The target is the sulfur carrier protein CysO from Clostridia.

Target sequence: MEVELLSFLQRAAGESRVDVEATTVEQLLAALISRYGETFRRELMTPEGKLKAGIAILVNGRNINFLKGLATPLSPRDKVTIIPPAAGG

Starting binder sequence: MELTKEELNDIGKVLYKQFKYFLEEYNYKDIKELENSEDKEASEIYRFAKRYFKKNGIDVEEFLKKYLKQ

Here is the predicted structure of the unmutated complex.
Amino acid sequence: MEVELLSFLQRAAGESRVDVEATTVEQLLAALISRYGETFRRELMTPEGKLKAGIAILVNGRNINFLKGLATPLSPRDKVTIIPPAAGG
Amino acid sequence: MELTKEELNDIGKVLYKQFKYFLEEYNYKDIKELENSEDKEASEIYRFAKRYFKKNGIDVEEFLKKYLKQ
């Protein structure tokens, strides 16, 4: 499926859009981390391996918090958008 | 696709935090100034928000005025 990476994720990945194969949101995040490495992982995850507070993950425009969270199933035609937390001091 | 009121409020909060950060960072007075920002992260989040709300028939500037309060 197509993944749109916004804000600091775009900078960390070096691209704003990528095609990735995954069957759940959790698998998608693992695939992105494997592809882009540690700098990208740090924008998404706490040191404990949990998703950072303030990350929004949208599947076809709907936040996964209104779906099944990280277990939300994905199909090849789905569009995923990931919005990181606002950078702050 | 048509979103519930709760879903719109959720994304509004997410985008408000992004916009507040960039407006304060660059001392902008209006979220529309993000569109022309030299910071690609600011301009791209603005363009995403505009695209996102347009699909739902919503003017992004009118929607977010409730959060920014100038």
């Amino acid at each position: 499926m197509e993944v749109e990476l916004l804000s600091f994720l775009q900078r960390a990945a070096g691209e704003s859009r990528v095609d990735v194969e995954a069957t759940t949101v959790e698998q998608l995040l693992a695939a992105l981390i494997s592809r882009y490495g540690e700098t990208f992982r740090r924008e998404l995850m706490t040191p404990e391996g949990k998703l950072k507070a303030g990350i929004a993950i949208l599947v076809n425009g709907r936040n996964i918090n209104f779906l099944k969270g990280l277990a939300t199933p994905l199909s090849p035609r789905d569009k995923v958008t990931i919005i990181p937390p606002a950078a702050g001091g | 696709m048509e979103l519930t009121k709760e879903e719109l409020n959720d994304i509004g909060k997410v985008l408000y935090k992004q916009f507040k950060y960039f407006l304060e960072e660059y001392n902008y007075k209006d979220i529309k100034e993000l569109e022309n920002s030299e910071d690609k992260e600011a301009s791209e989040i603005y363009r995403f928000a505009k695209r996102y709300f347009k699909k739902n028939g919503i003017d992004v500037e009118e929607f977010l005025k409730k959060y920014l309060k100038q």

All structures and binding effects described here are predicted by computation, and none has been measured.

Round 1. Is the binder carrying Met1Gln, Glu7Lys, Asp10Glu and Phe22Tyr a weaker or stronger partner for the target?

Result: Much weaker, by prediction, so the starting design remains the baseline. In that design, binder Glu7 forms a salt bridge with target Arg62, and binder Asp10 hydrogen-bonds to target Asn63. The variant cannot be placed reliably on the target. A lysine facing an arginine could turn attraction into repulsion, though any of the four mutations may contribute.

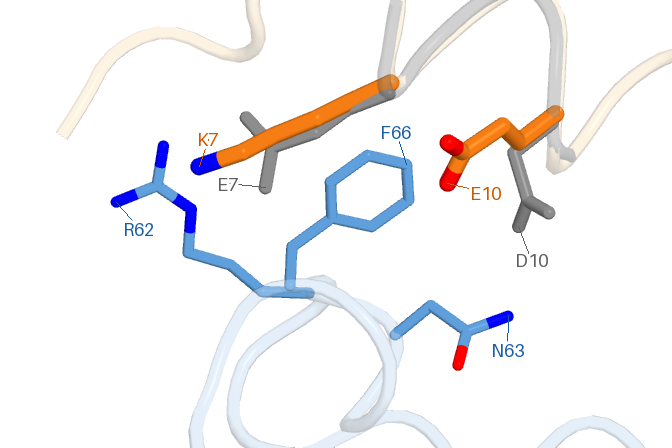
Glu7Lys and Asp10Glu are overlaid on the earlier pose near target Arg62, Asn63 and Phe66, with old side chains gray, new ones orange and target residues blue. Throughout, dashed lines are the polar contacts of just the one model drawn; the description keeps to bonds found in a majority of the models.

Round 2. Will Glu6Phe and Glu44Asp let the binder engage the target more strongly?

Result: No, predicted binding is about the same, and the baseline stays. The shorter Asp44 preserves the hydrogen bond to target Gln10. Binder Phe6 only grazes target Phe66, where the glutamate lies against the ring, so a second aromatic side chain does not guarantee stacking.

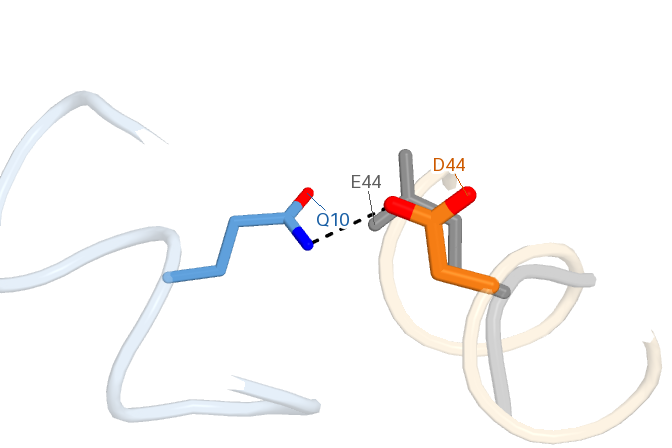
Glu44Asp is shown with target Gln10.

Round 3. Can you say whether Met1Asn, Glu2Lys and Gln18His raise binding?

Result: They do in the prediction, and all three enter the baseline. Binder His18 keeps the glutamine's contacts with target Ile83 and Ala86 and its hydrogen bond to the backbone of target Pro84, and now also rests against that proline. A flat ring that can hydrogen-bond plausibly suits this loop. The backbone of binder Lys2 gains a hydrogen bond to target Arg62, which may also help.

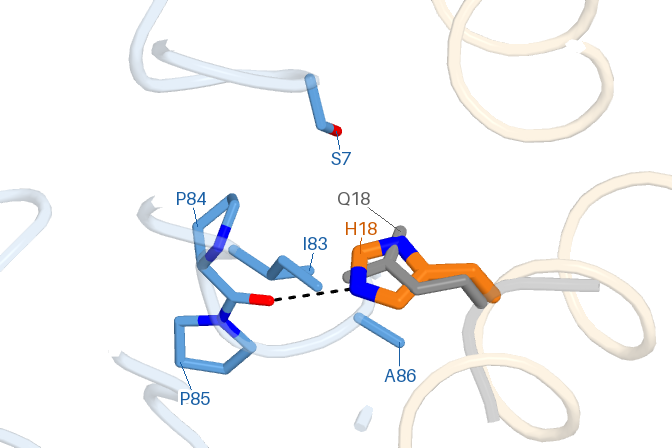
Gln18His is shown with target Ser7, Ile83, Pro84, Pro85 and Ala86.

Round 4. What is the binding outcome of Glu7Asp, Ile11Leu and Leu15Tyr?

Result: A large predicted reduction, so none is kept. Along the baseline's first helix, Glu7 pairs with target Arg62, Ile11 sits against target Leu58, and Leu15 just reaches target Ile83. The variant has no trustworthy bound arrangement to inspect, but a shorter acid, a differently branched side chain and a bulky ring could each spoil this fit.

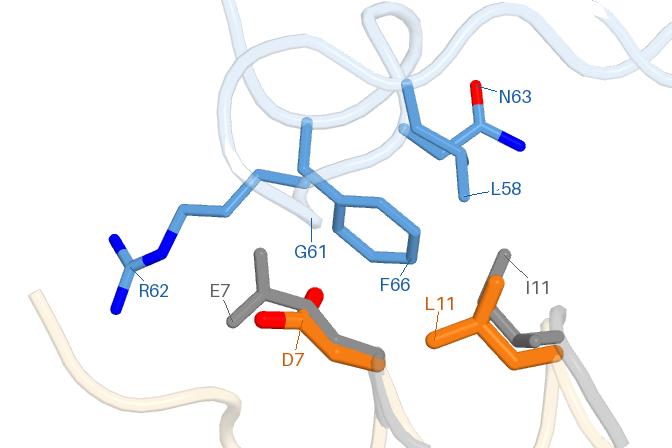
Glu7Asp and Ile11Leu are overlaid on the earlier pose near target Leu58, Arg62 and Phe66.

Round 5. Are Ile11Leu, Glu44Leu and Phe48Gln worth making?

Result: Probably not; binding is predicted to fall, and the baseline stands. Phe48, in the binder's third helix, covers target Leu6, Thr81 and Ile83. Glutamine keeps only Leu6 among these and adds a hydrogen bond to target Glu4, perhaps a poor exchange for buried nonpolar surface. Binder Leu11 loosens the contact with target Leu58, and binder Leu44 cannot hydrogen-bond to target Gln10.

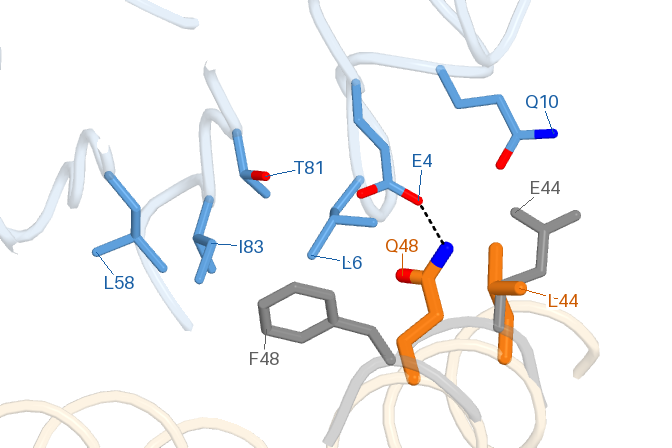
Phe48Gln and Glu44Leu are shown with target Glu4, Leu6, Gln10, Thr81 and Ile83.

Round 6. Do Glu6Lys, Ile45Met and Phe48Gly make the binder a weaker or stronger partner?

Result: Weaker, the prediction suggests, and they are dropped. The binder adopts a different pose in which none of the new residues holds a steady contact. In the baseline, Glu6 meets target Phe66, while Ile45 and Phe48 both meet target Leu6. Glycine has no side chain to replace the ring, so a hydrophobic anchor is probably lost.

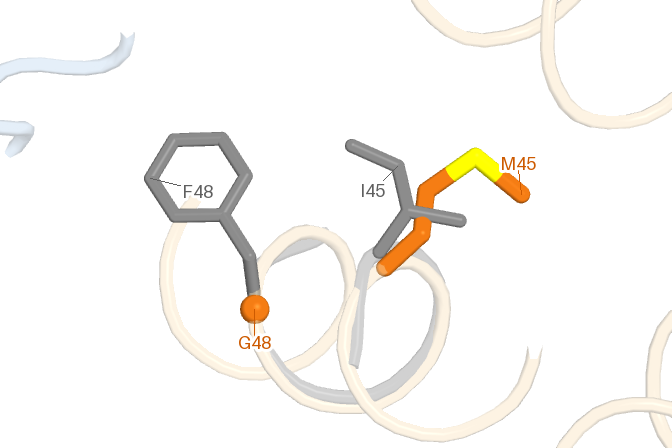
Phe48Gly and Ile45Met are shown with the old binder overlaid on the new pose.

Round 7. Will Tyr26His and Glu44Gly let the binder hold the target more strongly?

Result: Yes, more strongly as modelled, and both join the baseline. Binder position 26 has no lasting target contact before or after, and Gly44 gives up the hydrogen bond to target Gln10, so direct contacts do not explain the gain. It may arise elsewhere: binder His18 now hydrogen-bonds to target Ser7, and binder His18 and Tyr21 replace binder Glu41 against target Phe8.

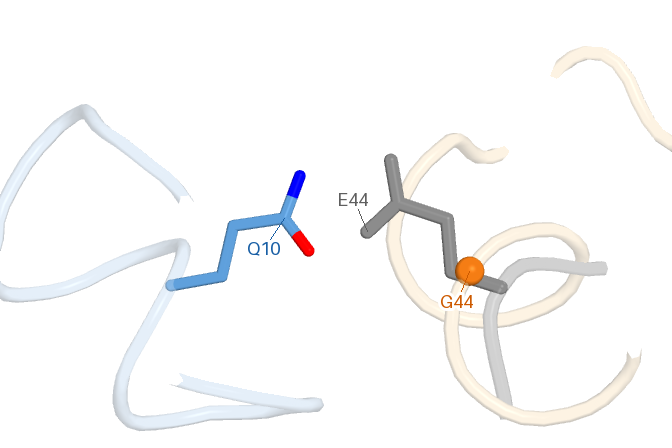
Glu44Gly is shown with target Gln10.

Round 8. Would you say Asn1Arg and Phe22Tyr raise binding?

Result: They don't; they lower predicted binding and are discarded. Binder Asn1 only brushes target Arg62, whereas Arg1 presses a like charge against it. Binder Phe22 lies against target Phe8, but tyrosine hydrogen-bonds to target Ser7 instead, and binder His18 also leaves Phe8. Repulsion, lost aromatic packing or both could account for the decline.

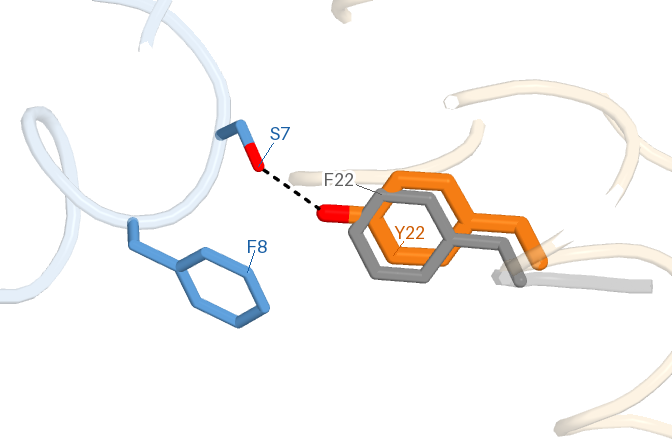
Phe22Tyr is shown with target Ser7 and Phe8.

Round 9. What happens to binding with Val14Phe and Tyr21Leu?

Result: A reduction is predicted, leaving the baseline unchanged. Binder Phe14 touches target Ala56 and Ile83 just as valine does, so its bulk reaches no new partner. Binder Leu21 trades target Phe8 for Ala86 and Ala87. Binder His18 loses its hydrogen bond to target Ser7 and its packing with target Phe8 and Pro84, suggesting that the mutations disturb the residue between them.

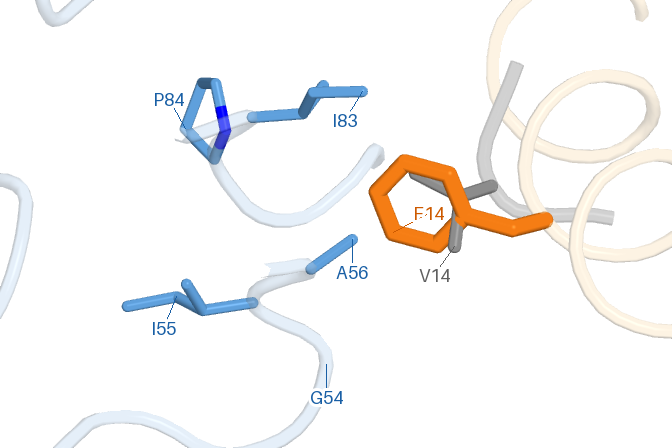
Val14Phe is shown with target Gly54, Ile55, Ala56, Ile83 and Pro84.

Round 10. Is it worth giving the binder Glu6Val, Lys17Met, His18Arg and Phe22Met?

Result: Probably not; binding is predicted to fall sharply, and the baseline is retained. Binder Arg18 keeps the hydrogen bond to the backbone of target Pro84 but lacks histidine's contacts with target Ser7, Phe8 and Ile83. Binder positions 21 and 22 also let go of Phe8. Since positions 6 and 17 keep similar contacts, the breakup of this cluster of rings is the likelier cause.

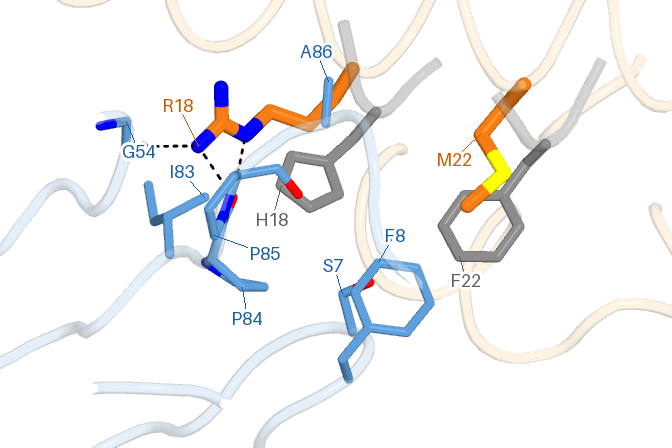
His18Arg and Phe22Met are shown with target Ser7, Phe8, Ile83, Pro84, Pro85 and Ala86.

Round 11. Is the variant with Leu3Ala and Glu6Tyr a weaker or stronger partner?

Result: Far weaker, it appears from the prediction, so it is set aside. In the baseline, Leu3 leans on target Arg62 and Glu6 on target Phe66. Both contacts vanish as the pose shifts, and binder Asp10 parts from target Asn63 and Phe66. This end of the binder may help hold the first helix in position.

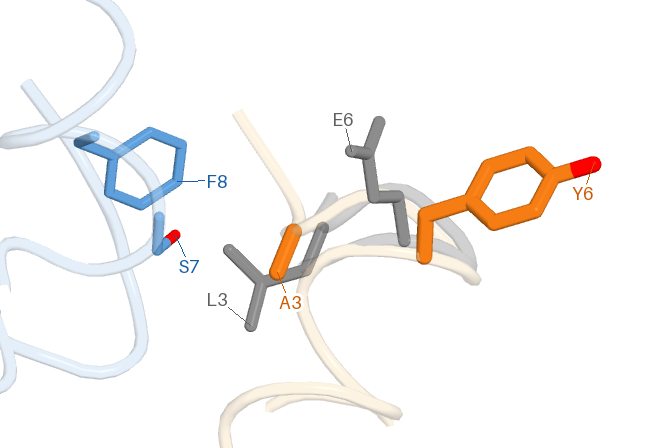
Leu3Ala and Glu6Tyr are shown with target Ser7 and Phe8, with the old binder overlaid on the new pose.

Round 12. Will Glu6Val, Glu7Trp, Lys17Ile and Phe48Met let the binder engage more strongly?

Result: No, much less strongly by prediction, and none carries forward. No dependable pose emerges, so the explanation rests on what is removed. Tryptophan cannot reproduce binder Glu7's salt bridge with target Arg62, and flexible methionine may poorly replace binder Phe48 across target Leu6, Leu58, Thr81 and Ile83.

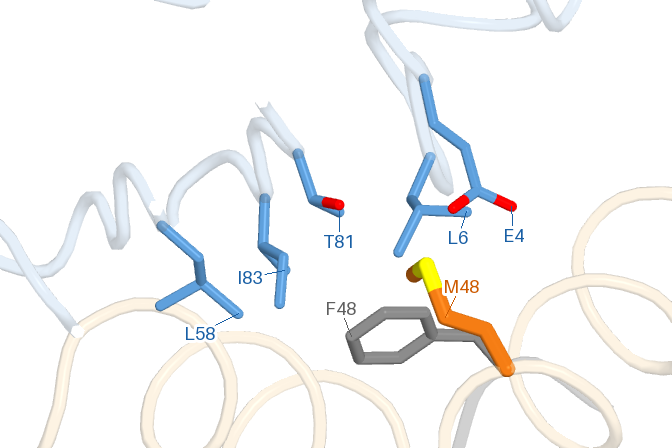
Phe48Met is overlaid on the earlier pose near target Leu6, Leu58, Thr81 and Ile83.

Round 13. What is the binding outcome of Ile11Leu and Phe48Leu?

Result: A large reduction in computed binding, so the baseline holds. Both original residues press against target Leu58. Binder Leu11 only skims it, and binder Leu48 loses it while keeping target Leu6, Thr81 and Ile83. Binder His18 and Phe22 also slip off target Phe8. Both mutations preserve hydrophobic character, which suggests that shape matters here too.

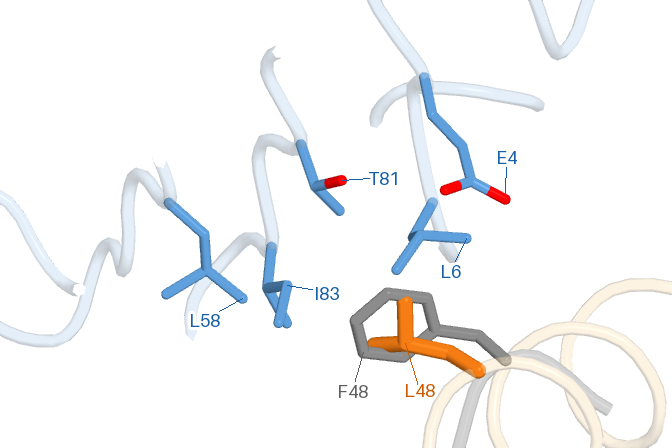
Phe48Leu is shown with target Glu4, Leu6, Leu58, Thr81 and Ile83.

Round 14. Are Leu3Phe, Glu6Gln, Glu7Gln and Glu41Gly worth adopting?

Result: Not for binding; little change is expected, and the baseline stays. Binder Gln7 replaces the salt bridge to target Arg62 with a hydrogen bond, while binder Gln6 and Gln7 both still meet target Phe66. Binder Phe3 moves to target Gly61. Binder Gly41 loses the salt bridge to target Arg11, but binder Glu25 takes it up, possibly compensating.

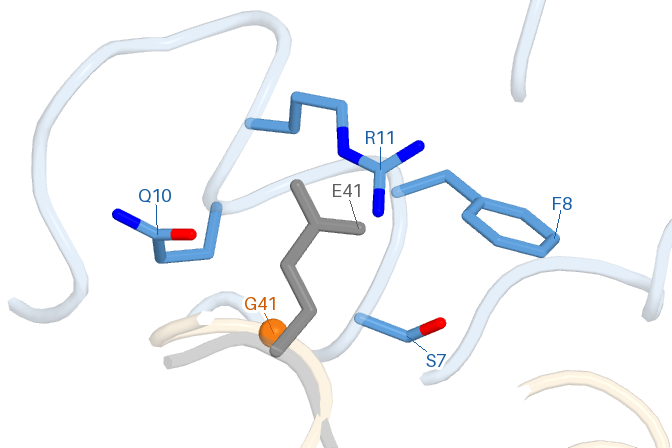
Glu41Gly is shown with target Ser7, Phe8, Gln10 and Arg11.

Round 15. Would Ile11Tyr, Ile45Asn and Tyr52His be worthwhile?

Result: Probably not; a steep fall in binding is predicted, and they are left out. In the baseline, Ile11 and Ile45 cover target Leu58 and Leu6 respectively, and Tyr52 hydrogen-bonds to the backbone of target Gly61. The variant's placement is too uncertain to read, but tyrosine may crowd position 11, and polar asparagine seems a poor neighbor for leucine.

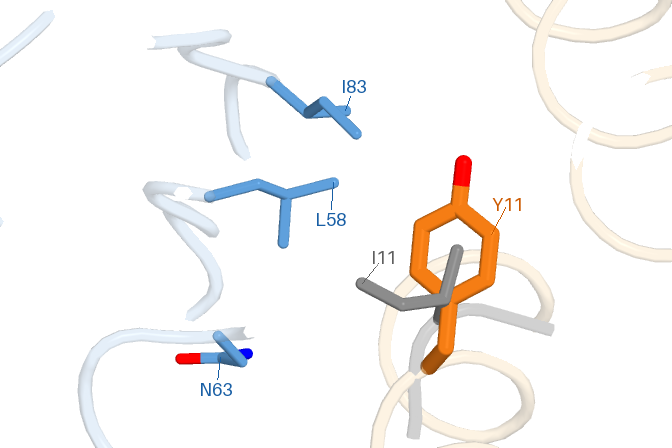
Ile11Tyr is overlaid in close-up with target Leu58, Asn63 and Ile83.

Round 16. Is the binder a weaker or stronger partner with Asp10Val, Ile11Thr, Glu25Lys and Leu64Met?

Result: Stronger, according to the prediction, and all four enter the baseline. Binder Thr11, branched at the same carbon as isoleucine, keeps target Leu58 and takes over the hydrogen bond to target Asn63 from binder Asp10. Binder Val10 offers target Phe66 a nonpolar surface, and binder Leu15 settles against target Ile83.

These changes may outweigh binder Lys25's like charge near target Arg11 and the lost hydrogen bonds from binder Lys2 and Tyr52. Binder Met64 makes no steady target contact, and no single mutation can be credited.

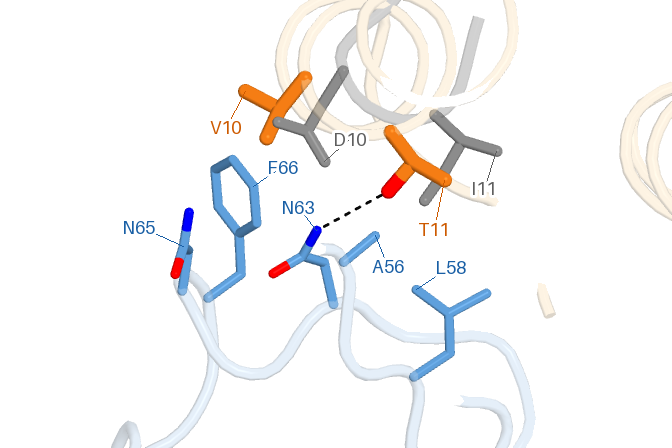
Asp10Val and Ile11Thr are shown with target Ala56, Leu58, Asn63, Asn65 and Phe66.

Round 17. Will Lys17Ser, Tyr21Leu, Ile45Phe and Phe48Tyr let the binder engage the target more strongly?

Result: No, far less strongly as modelled, and they are not kept. Binder Phe45 still meets target Leu6, but binder Tyr48 gains target Glu4 and loses target Leu58 and Ile83, perhaps because its hydroxyl prefers polar surroundings. Binder positions 21 and 22 also lose target Phe8, so the cost may be spread across both patches.

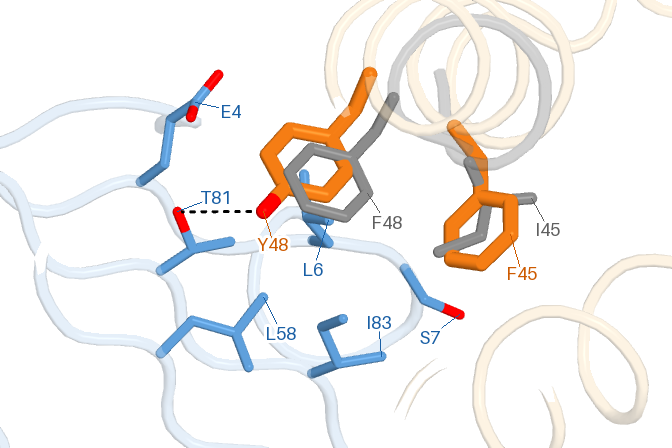
Phe48Tyr and Ile45Phe are shown with target Glu4, Leu6, Leu58, Thr81 and Ile83.

The best design is the baseline from round 16, predicted to bind far better than the start and with a confidently modelled interface. It carries Met1Asn, Glu2Lys, Asp10Val, Ile11Thr, Gln18His, Glu25Lys, Tyr26His, Glu44Gly and Leu64Met.

Final binder sequence: NKLTKEELNVTGKVLYKHFKYFLEKHNYKDIKELENSEDKEASGIYRFAKRYFKKNGIDVEEFMKKYLKQ

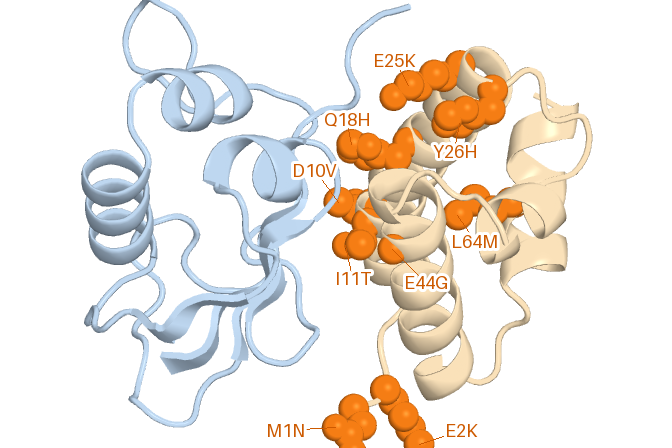
The whole final complex is shown with the target pale blue, the binder pale orange and the side chains that differ from the start as orange spheres.

The predictions favor a binder that covers the target's strand residues Leu6, Ala56, Leu58, Thr81 and Ile83 with closely fitted nonpolar side chains. Binder Phe48 spans most of this surface, supported by Val14, Leu15, Ile45 and Tyr52. At binder position 11 they favor branching next to the backbone, as in isoleucine or threonine, with threonine also bonding to target Asn63. Around target Phe8 they favor the rings of binder His18, Tyr21 and Phe22, with the histidine hydrogen-bonding to target Ser7 and the Pro84 backbone.

At the edges, the favored designs place binder Leu3 against target Arg62, and binder Glu6, Glu7 and Val10 against target Phe66. Binder Glu7, Glu41 and Arg51 form salt bridges with target Arg62, Arg11 and Glu4 respectively. Glutamine at 7 and glycine at 41 are tolerated in one combination, and position 44 needs no side chain.

Because every round changes several residues, the warnings are inferences. Predicted binding falls in every variant that replaces binder Phe48, Ile45, Tyr21 or Phe22, puts leucine or tyrosine at 11, or puts lysine, aspartate or tryptophan at 7. The predictions favor avoiding those changes and adding hydrogen bonds only where the nonpolar fit survives.